Shaping a minibinder against a bacterial isoprenoid enzyme

Our target was 2-C-methyl-D-erythritol 2,4-cyclodiphosphate synthase, a bacterial enzyme that helps make isoprenoid precursors. The site was formed mostly by two loop segments and the beginning of a helix.

Here is the target's sequence: MNRDCRVGIGYDIHPLVEGRPLVLGGVEVPFSKGLYGHSDADVLIHALCDAILGALGEGDIGEHFPDDDERYEGVSSLELLRKVAGILAARGLRLVNADCIVHAEEPKISPFKNDMRERIAEVLGVDKSLVSVKATRGEGLGPIGEGSAIAAQAVVLIEAMNDNARGA

And here is the 77-residue minibinder we began with: GKTRKEILLEERDAENTKLVEELIAELKKNRSPNAPEYYQRYKELFIEYNKQDKAKDVDGMQAVLDEMEELKEKVKQ

Here is the predicted structure of the unmutated complex.
């Protein structure tokens, strides 16, 4: 059996600002503020993209989707994840699992975690049980605890697909 | 253990999670001309719930959950 397994980690943080929708894991979460950035600023999806690219040894999200590239202006971050999933598949690798944390003081994230898992799993072509989304608060400390930012972390395990036909 | 107030807050949070999940599912199925109005109202109610939760106002949280339930029934029609 092939034992080529790789771990990747991603982290992203964006400031909260008035007048933008809040999008996390591809889900709009009602709130008075949203995350600032070029795309929909979906910090969870960005962290996940970084984790997968890191596991592949393919750099980071900024190298693949530069802020000044007009092709990605205004796009949903799920489209970026779809492109990263394409890179993963083209390398003959697959996701084993993803474990994610959203760091937010507000709003409550719990009602949206299942929908986030479903959307991420659909894009990555895996069963929902392989995607975990957790949330924690900043406890009143720092930019997250003060309500100035939301951050996310993602850890992924990827492995070679069991396909001996590649050598033909 | 948990205090009595902590228990009451946790019960509302569990109800909020369940109700929001159900409401979103119904909103996704609703194709009527009222769908944008329903979606806007849902957003307002969830924002208000979080305000009541921040204030630790158990009765205020419940009043919002009751309105969410009424909205869910309208959306299902």
């Amino acid at each position: 059996m092939n034992r080529d397994c790789r771990v990747g980690i991603g982290y992203d943080i964006h400031p909260l600002v008035e007048g933008r929708p809040l999008v996390l894991g591809g889900v709009e979460v009602p709130f008075s503020k949203g995350l600032y950035g070029h795309s929909d600023a979906d910090v969870l999806i960005h962290a996940l993209c970084d984790a997968i690219l890191g596991a592949l040894g393919e750099g980071d999200i900024g190298e693949h989707f530069p802020d000044d590239d007009e092709r990605y202006e205004g796009v949903s971050s799920l489209e970026l994840l779809r492109k990263v999933a394409g890179i993963l598949a083209a390398r003959g690798l697959r996701l084993v699992n993803a474990d994610c944390i959203v760091h937010a003081e507000e709003p409550k994230i719990s009602p949206f975690k299942n929908d986030m898992r479903e959307r991420i799993a659909e894009v990555l072509g895996v069963d929902k049980s392989l995607v975990s989304v957790k949330a924690t608060r900043g406890e009143g400390l720092g930019p997250i605890g003060e309500g100035s930012a939301i951050a996310a972390q993602a850890v992924v395990l990827i492995e070679a697909m069991n396909d001996n036909a590649r050598g033909a | 253990g948990k205090t009595r107030k902590e228990i009451l807050l946790e019960e509302r949070d569990a109800e909020n999670t369940k109700l929001v999940e159900e409401l979103i599912a119904e909103l996704k199925k609703n194709r009527s001309p009222n769908a944008p109005e329903y979606y806007q109202r849902y957003k307002e109610l969830f924002i208000e719930y979080n305000k009541q939760d921040k204030a630790k106002d158990v009765d205020g949280m419940q009043a919002v959950l009751d309105e969410m339930e009424e909205l869910k029934e309208k959306v299902k029609q």

The binder's first helix lay along the target's S110 to D115 and also reached K108, while its second helix faced P30, F31 and E106 to K108. Each step made one replacement in the current lead, meaning the best design up to then. All the structures and binding effects here were computed, and only experiments could confirm them.

We began with Y42→R, in the binder's second helix, where the tyrosine rested against the target's P30. The replacement was predicted to be very unfavorable for binding, and we kept the starting design. The variant could not be placed on the target with any certainty. Proline offers a small nonpolar surface that suits an aromatic ring, and a flexible, charged arginine was probably a poor substitute.

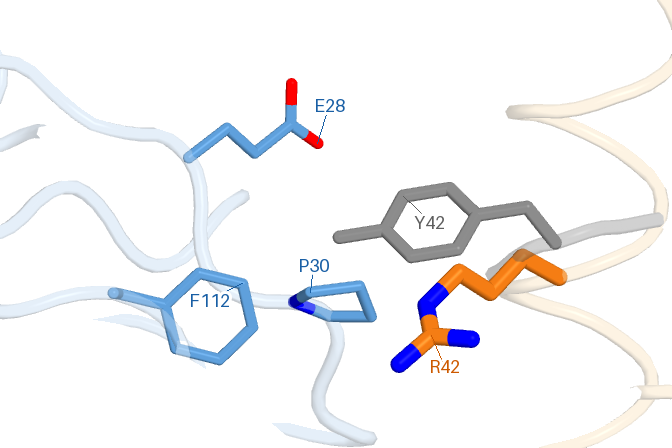
Y42→R is overlaid on the earlier design's pose near target E28, P30 and F112, with the old side chain gray, the new one orange and target residues blue. In every panel, a dashed line is a polar contact in that particular model; the discussion ignores those that don't recur across predictions.

Next came K43→W, one position along, where the binder's lysine also leaned on the target's P30. Given this tryptophan, the binder was expected to bind much worse, so it was dropped. Again no reliable bound arrangement emerged, leaving no new contacts to inspect. A broad, rigid ring may simply not have fitted where a slender chain had.

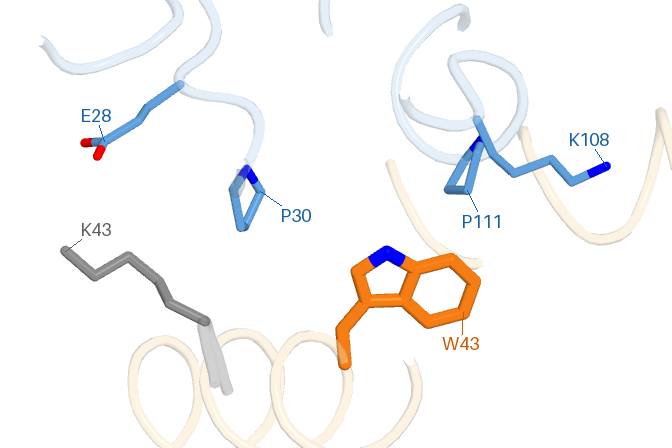
K43→W is overlaid on the earlier design's pose, beside target E28, P30, K108 and P111.

Further down that helix we tried N50→T. The asparagine touched the target's P107 and made a hydrogen bond to the backbone of K108. Introduced into the binder, threonine gave an improved predicted affinity, and this variant became the current lead. The hydrogen bond was gone, but T50 nestled against the target's F31, E106 and P107. Threonine is compact and carries a methyl group, and that snug, partly nonpolar fit seems to have been worth more than the bond.

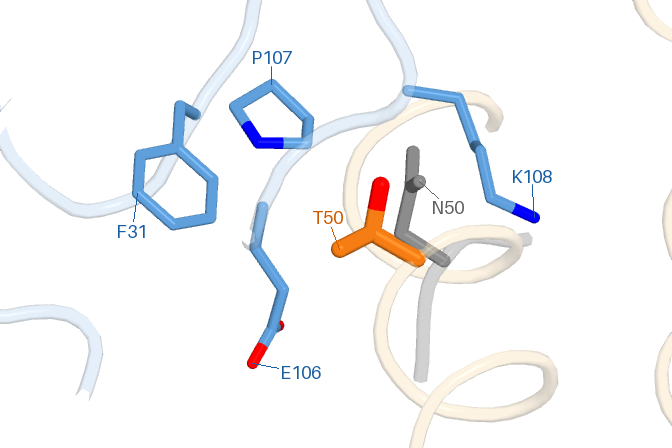
N50→T is shown among target F31, E106, P107 and K108.

On the binder's first helix, K28→R replaced a lysine that formed a salt bridge with the target's D115. In the calculations, this appeared roughly neutral for binding, and the lysine stayed. Arginine kept the bridge, but it also came close to the target's R119. Repulsion between those positive charges may have offset any benefit.

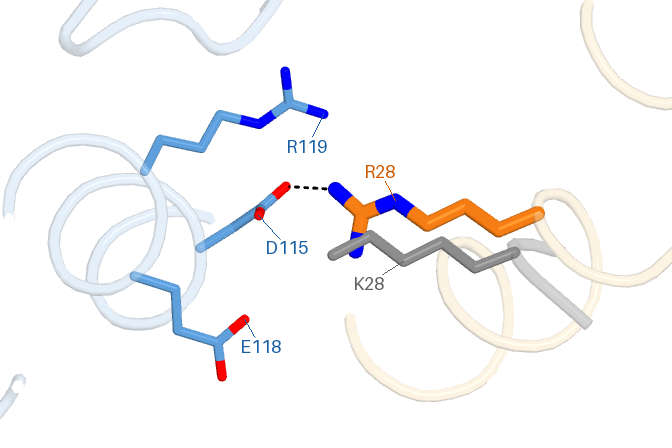
K28→R is shown near target D115, E118 and R119.

With K43→F we returned to the binder's lysine beside the target's P30, which in the current lead also made a salt bridge with the target's E28. The replacement was computed to be strongly unfavorable for binding and was set aside. As with tryptophan, the model found no trustworthy placement. Both aromatics remove a positive charge next to an acidic residue and add a stiff ring, and either effect could have been responsible.

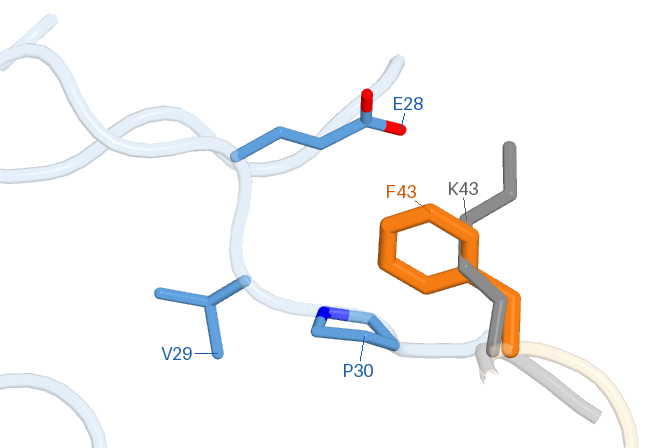
K43→F is overlaid on the earlier design's pose, next to target E28, V29 and P30.

The following step was E21→S, in the binder's first helix, where glutamate made a hydrogen bond to the target's N114. With serine there, the binder was predicted to bind worse, and the current lead stood. S21 bonded to the backbone of the target's P111 instead. The shorter side chain presumably could not reach N114, and its new partner did not seem to make up the difference.

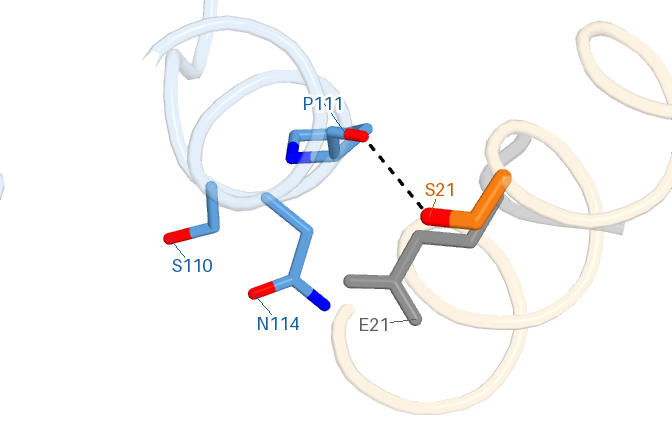
E21→S is shown with target S110, P111 and N114.

Then came K54→M. This lysine in the binder's second helix both lay against the target's E106 and formed a salt bridge with it. Methionine gave a severely compromised predicted affinity and was not retained. It still touched E106, but without a charge it could not make the bridge, which suggests that the charge was what mattered. The binder's K56 also ceased to sit near the target's like-charged R137, though any relief from that was evidently not enough.

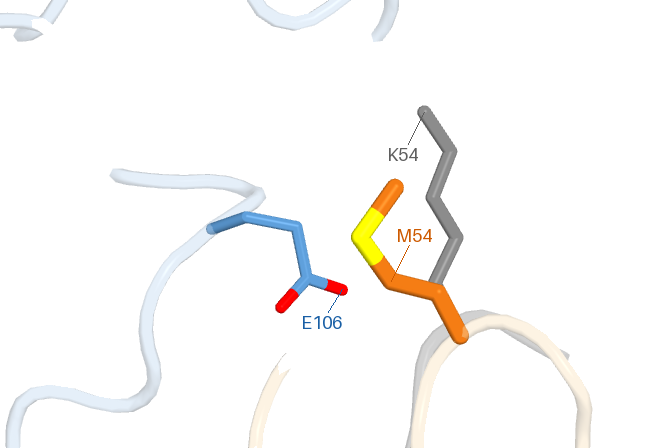
K54→M is shown alongside target E106.

We moved to I47→Y, in the middle of the same helix, where isoleucine sat against the target's P30 and F31. In the model, this appeared to compromise binding badly, so isoleucine remained. The tyrosine touched F31 and S32 but no longer P30, and the binder's K56 was again clear of the target's R137. The larger ring probably could not settle into the spot that the branched side chain had filled.

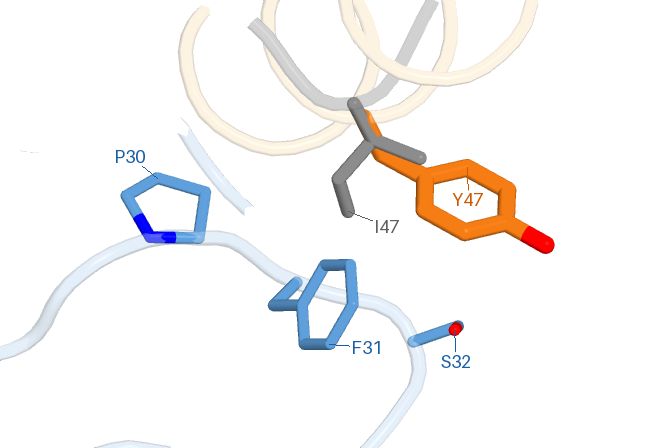
I47→Y is shown against target P30, F31 and S32.

With D53→R, we replaced an aspartate of the second helix that made a salt bridge with the target's K108. This was predicted to be highly unfavorable for binding, and we did not carry it forward. No dependable structure of the complex came out. The likely reason was the charge reversal, which would set a positive side chain opposite a lysine and turn attraction into repulsion.

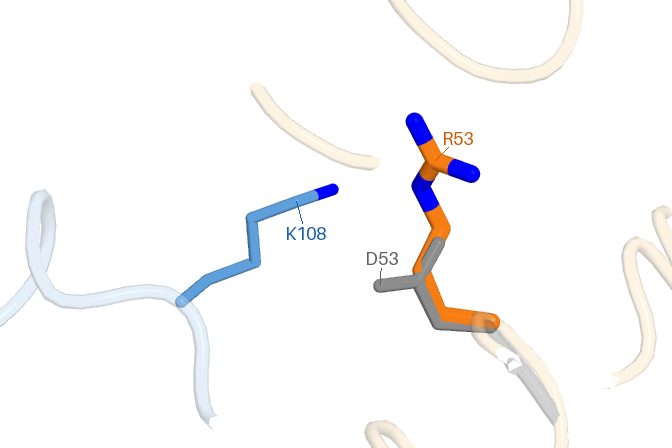
D53→R is overlaid on the earlier design's pose, near target K108.

Next, Y42→F removed the hydroxyl from the binder's tyrosine on the target's P30. Given phenylalanine, the binder was expected to bind about as well as before, and the current lead was unchanged. F42 touched both P30 and F112, while the binder's I24 picked up contact with the target's P111, and its D53 pressed closer on K108. Those additions brought no clear gain. Taken with the arginine result, this suggested that the ring mattered and the hydroxyl was dispensable.

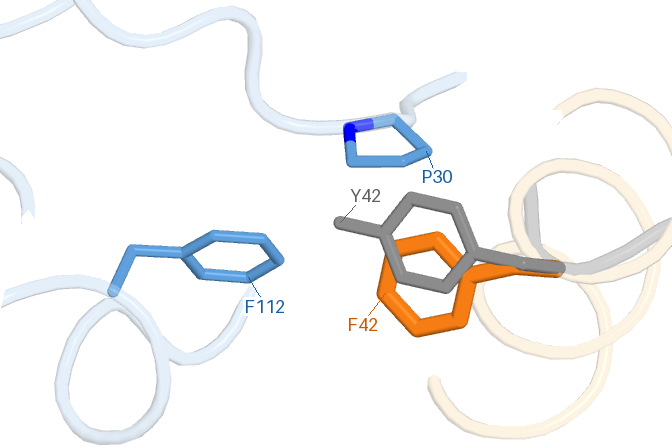
Y42→F is shown with target P30 and F112.

I47→Q then revisited the binder's isoleucine against the target's P30 and F31. Once introduced, glutamine lowered the predicted affinity, though less drastically than tyrosine had, and it was discarded. It kept contact with both residues and even added a hydrogen bond to the backbone of F31. A polar amide pays a price for leaving water, and on this nonpolar patch the bond probably did not repay it.

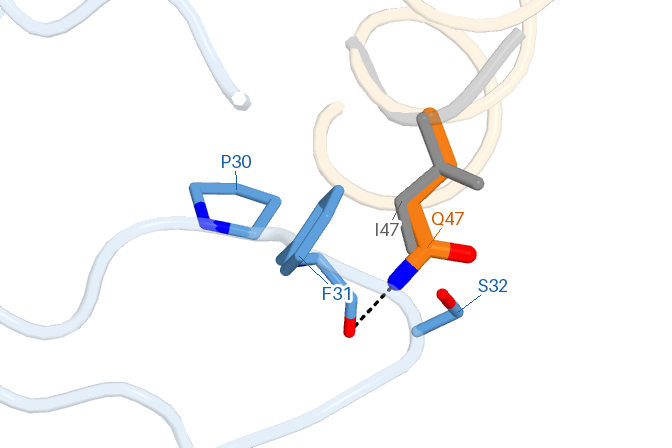
I47→Q is shown beside target P30, F31 and S32.

Back on the binder's first helix, I24→R replaced an isoleucine that touched the target's F112. By the calculations, this appeared to boost binding, and the variant, carrying T50 and R24, became the current lead. Arginine stayed against F112 and also reached the target's D115 to form a salt bridge. Its long stem and charged tip likely suited a place where an aromatic residue neighbors an acidic one. The binder's K56 was no longer near the target's R137, but that had also happened in variants that fared poorly.

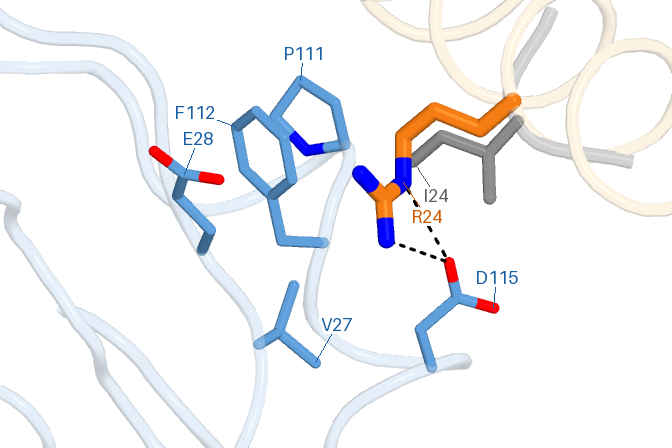
I24→R is shown among target V27, E28, P111, F112 and D115.

In this new background we repeated K28→R, where the binder's lysine still bridged to the target's D115. This time the replacement was predicted to be favorable for binding, and it joined the current lead. R28 kept the salt bridge, now without the close approach to the target's R119. Perhaps R24, one helical turn away, favored a better orientation, although the contacts did not establish that. The same replacement can fare differently once its neighbors have changed.

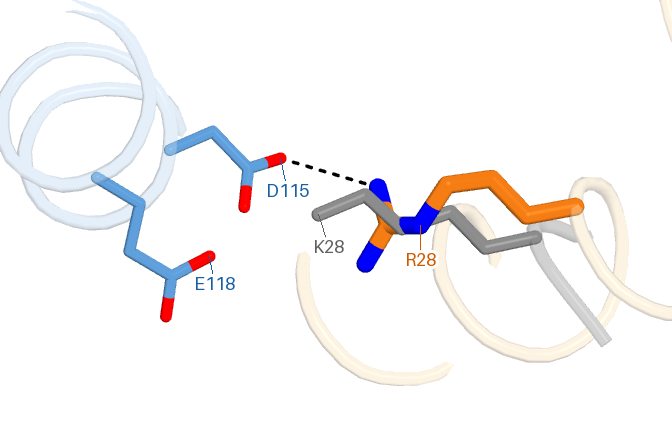
K28→R is shown with target D115 and E118.

R24→Q then replaced the binder's arginine that lay on the target's F112 and paired with D115. With glutamine, the binder was expected to bind far worse, so arginine was kept. Q24 still touched F112, but the salt bridge vanished, and the binder's T50 lost contact with the target's F31. Isoleucine and glutamine both touched F112 and both fell short of arginine, which pointed to the charge as its likely advantage.

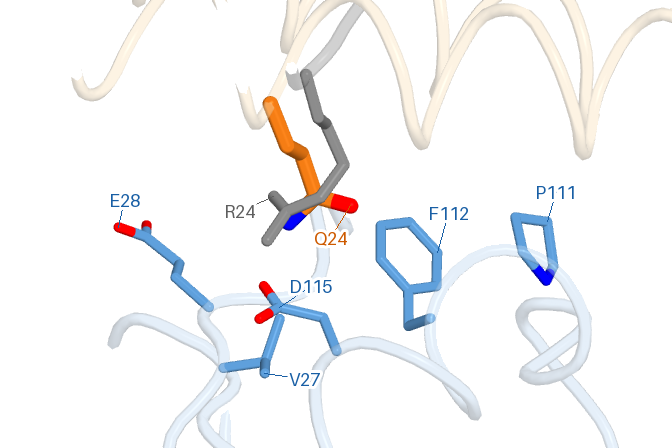
R24→Q is shown among target V27, E28, P111, F112 and D115.

We also tried D13→Q, in the binder's first helix, where aspartate formed a salt bridge with the target's K108. This replacement gave a sharply compromised predicted affinity, and the current lead held. The variant had no credible position on the target. K108 had been held between the binder's D13 and D53, and here merely neutralizing D13, without reversing its charge, was apparently enough to unsettle the interface.

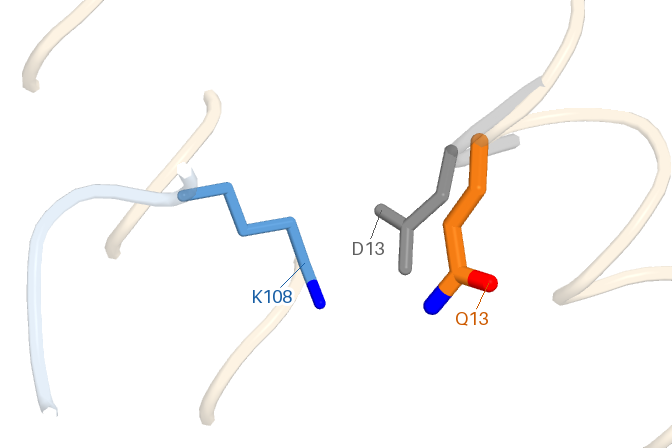
D13→Q is shown near target K108.

The best design overall carried N50→T, I24→R and K28→R. It was predicted to bind far better than the starting design, with a confidently modelled interface.

Its sequence was: GKTRKEILLEERDAENTKLVEELRAELRKNRSPNAPEYYQRYKELFIEYTKQDKAKDVDGMQAVLDEMEELKEKVKQ

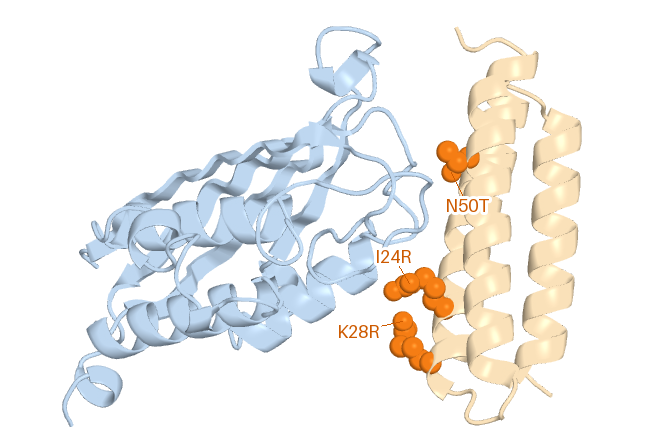
The whole final complex is shown with the target pale blue, the binder pale orange and the side chains that differ from the start as orange spheres.

So what did this target want from a binder? The predictions favored a largely nonpolar center, covering the target's P30, F31, P107 and F112. On the binder, that meant an aromatic ring at 42, isoleucine at 47 and a compact threonine at 50. The binder's F46 belonged to this center too, and its T17 and V20 rested on the target's P111, but none of these was varied.

Around that center, the predictions favored matched charges: binder aspartates at 13 and 53 for the target's K108, lysine at 43 for E28, lysine at 54 for E106, and arginines at 24 and 28 for D115, with R28 helping only once R24 was present. At binder position 21, they preferred a glutamate that reached the target's N114. They argued against removing or reversing the charges in those salt bridges, against aromatics at 43, arginine at 42, and tyrosine or glutamine at 47, and against assuming that a new hydrogen bond would make up for a poorer fit.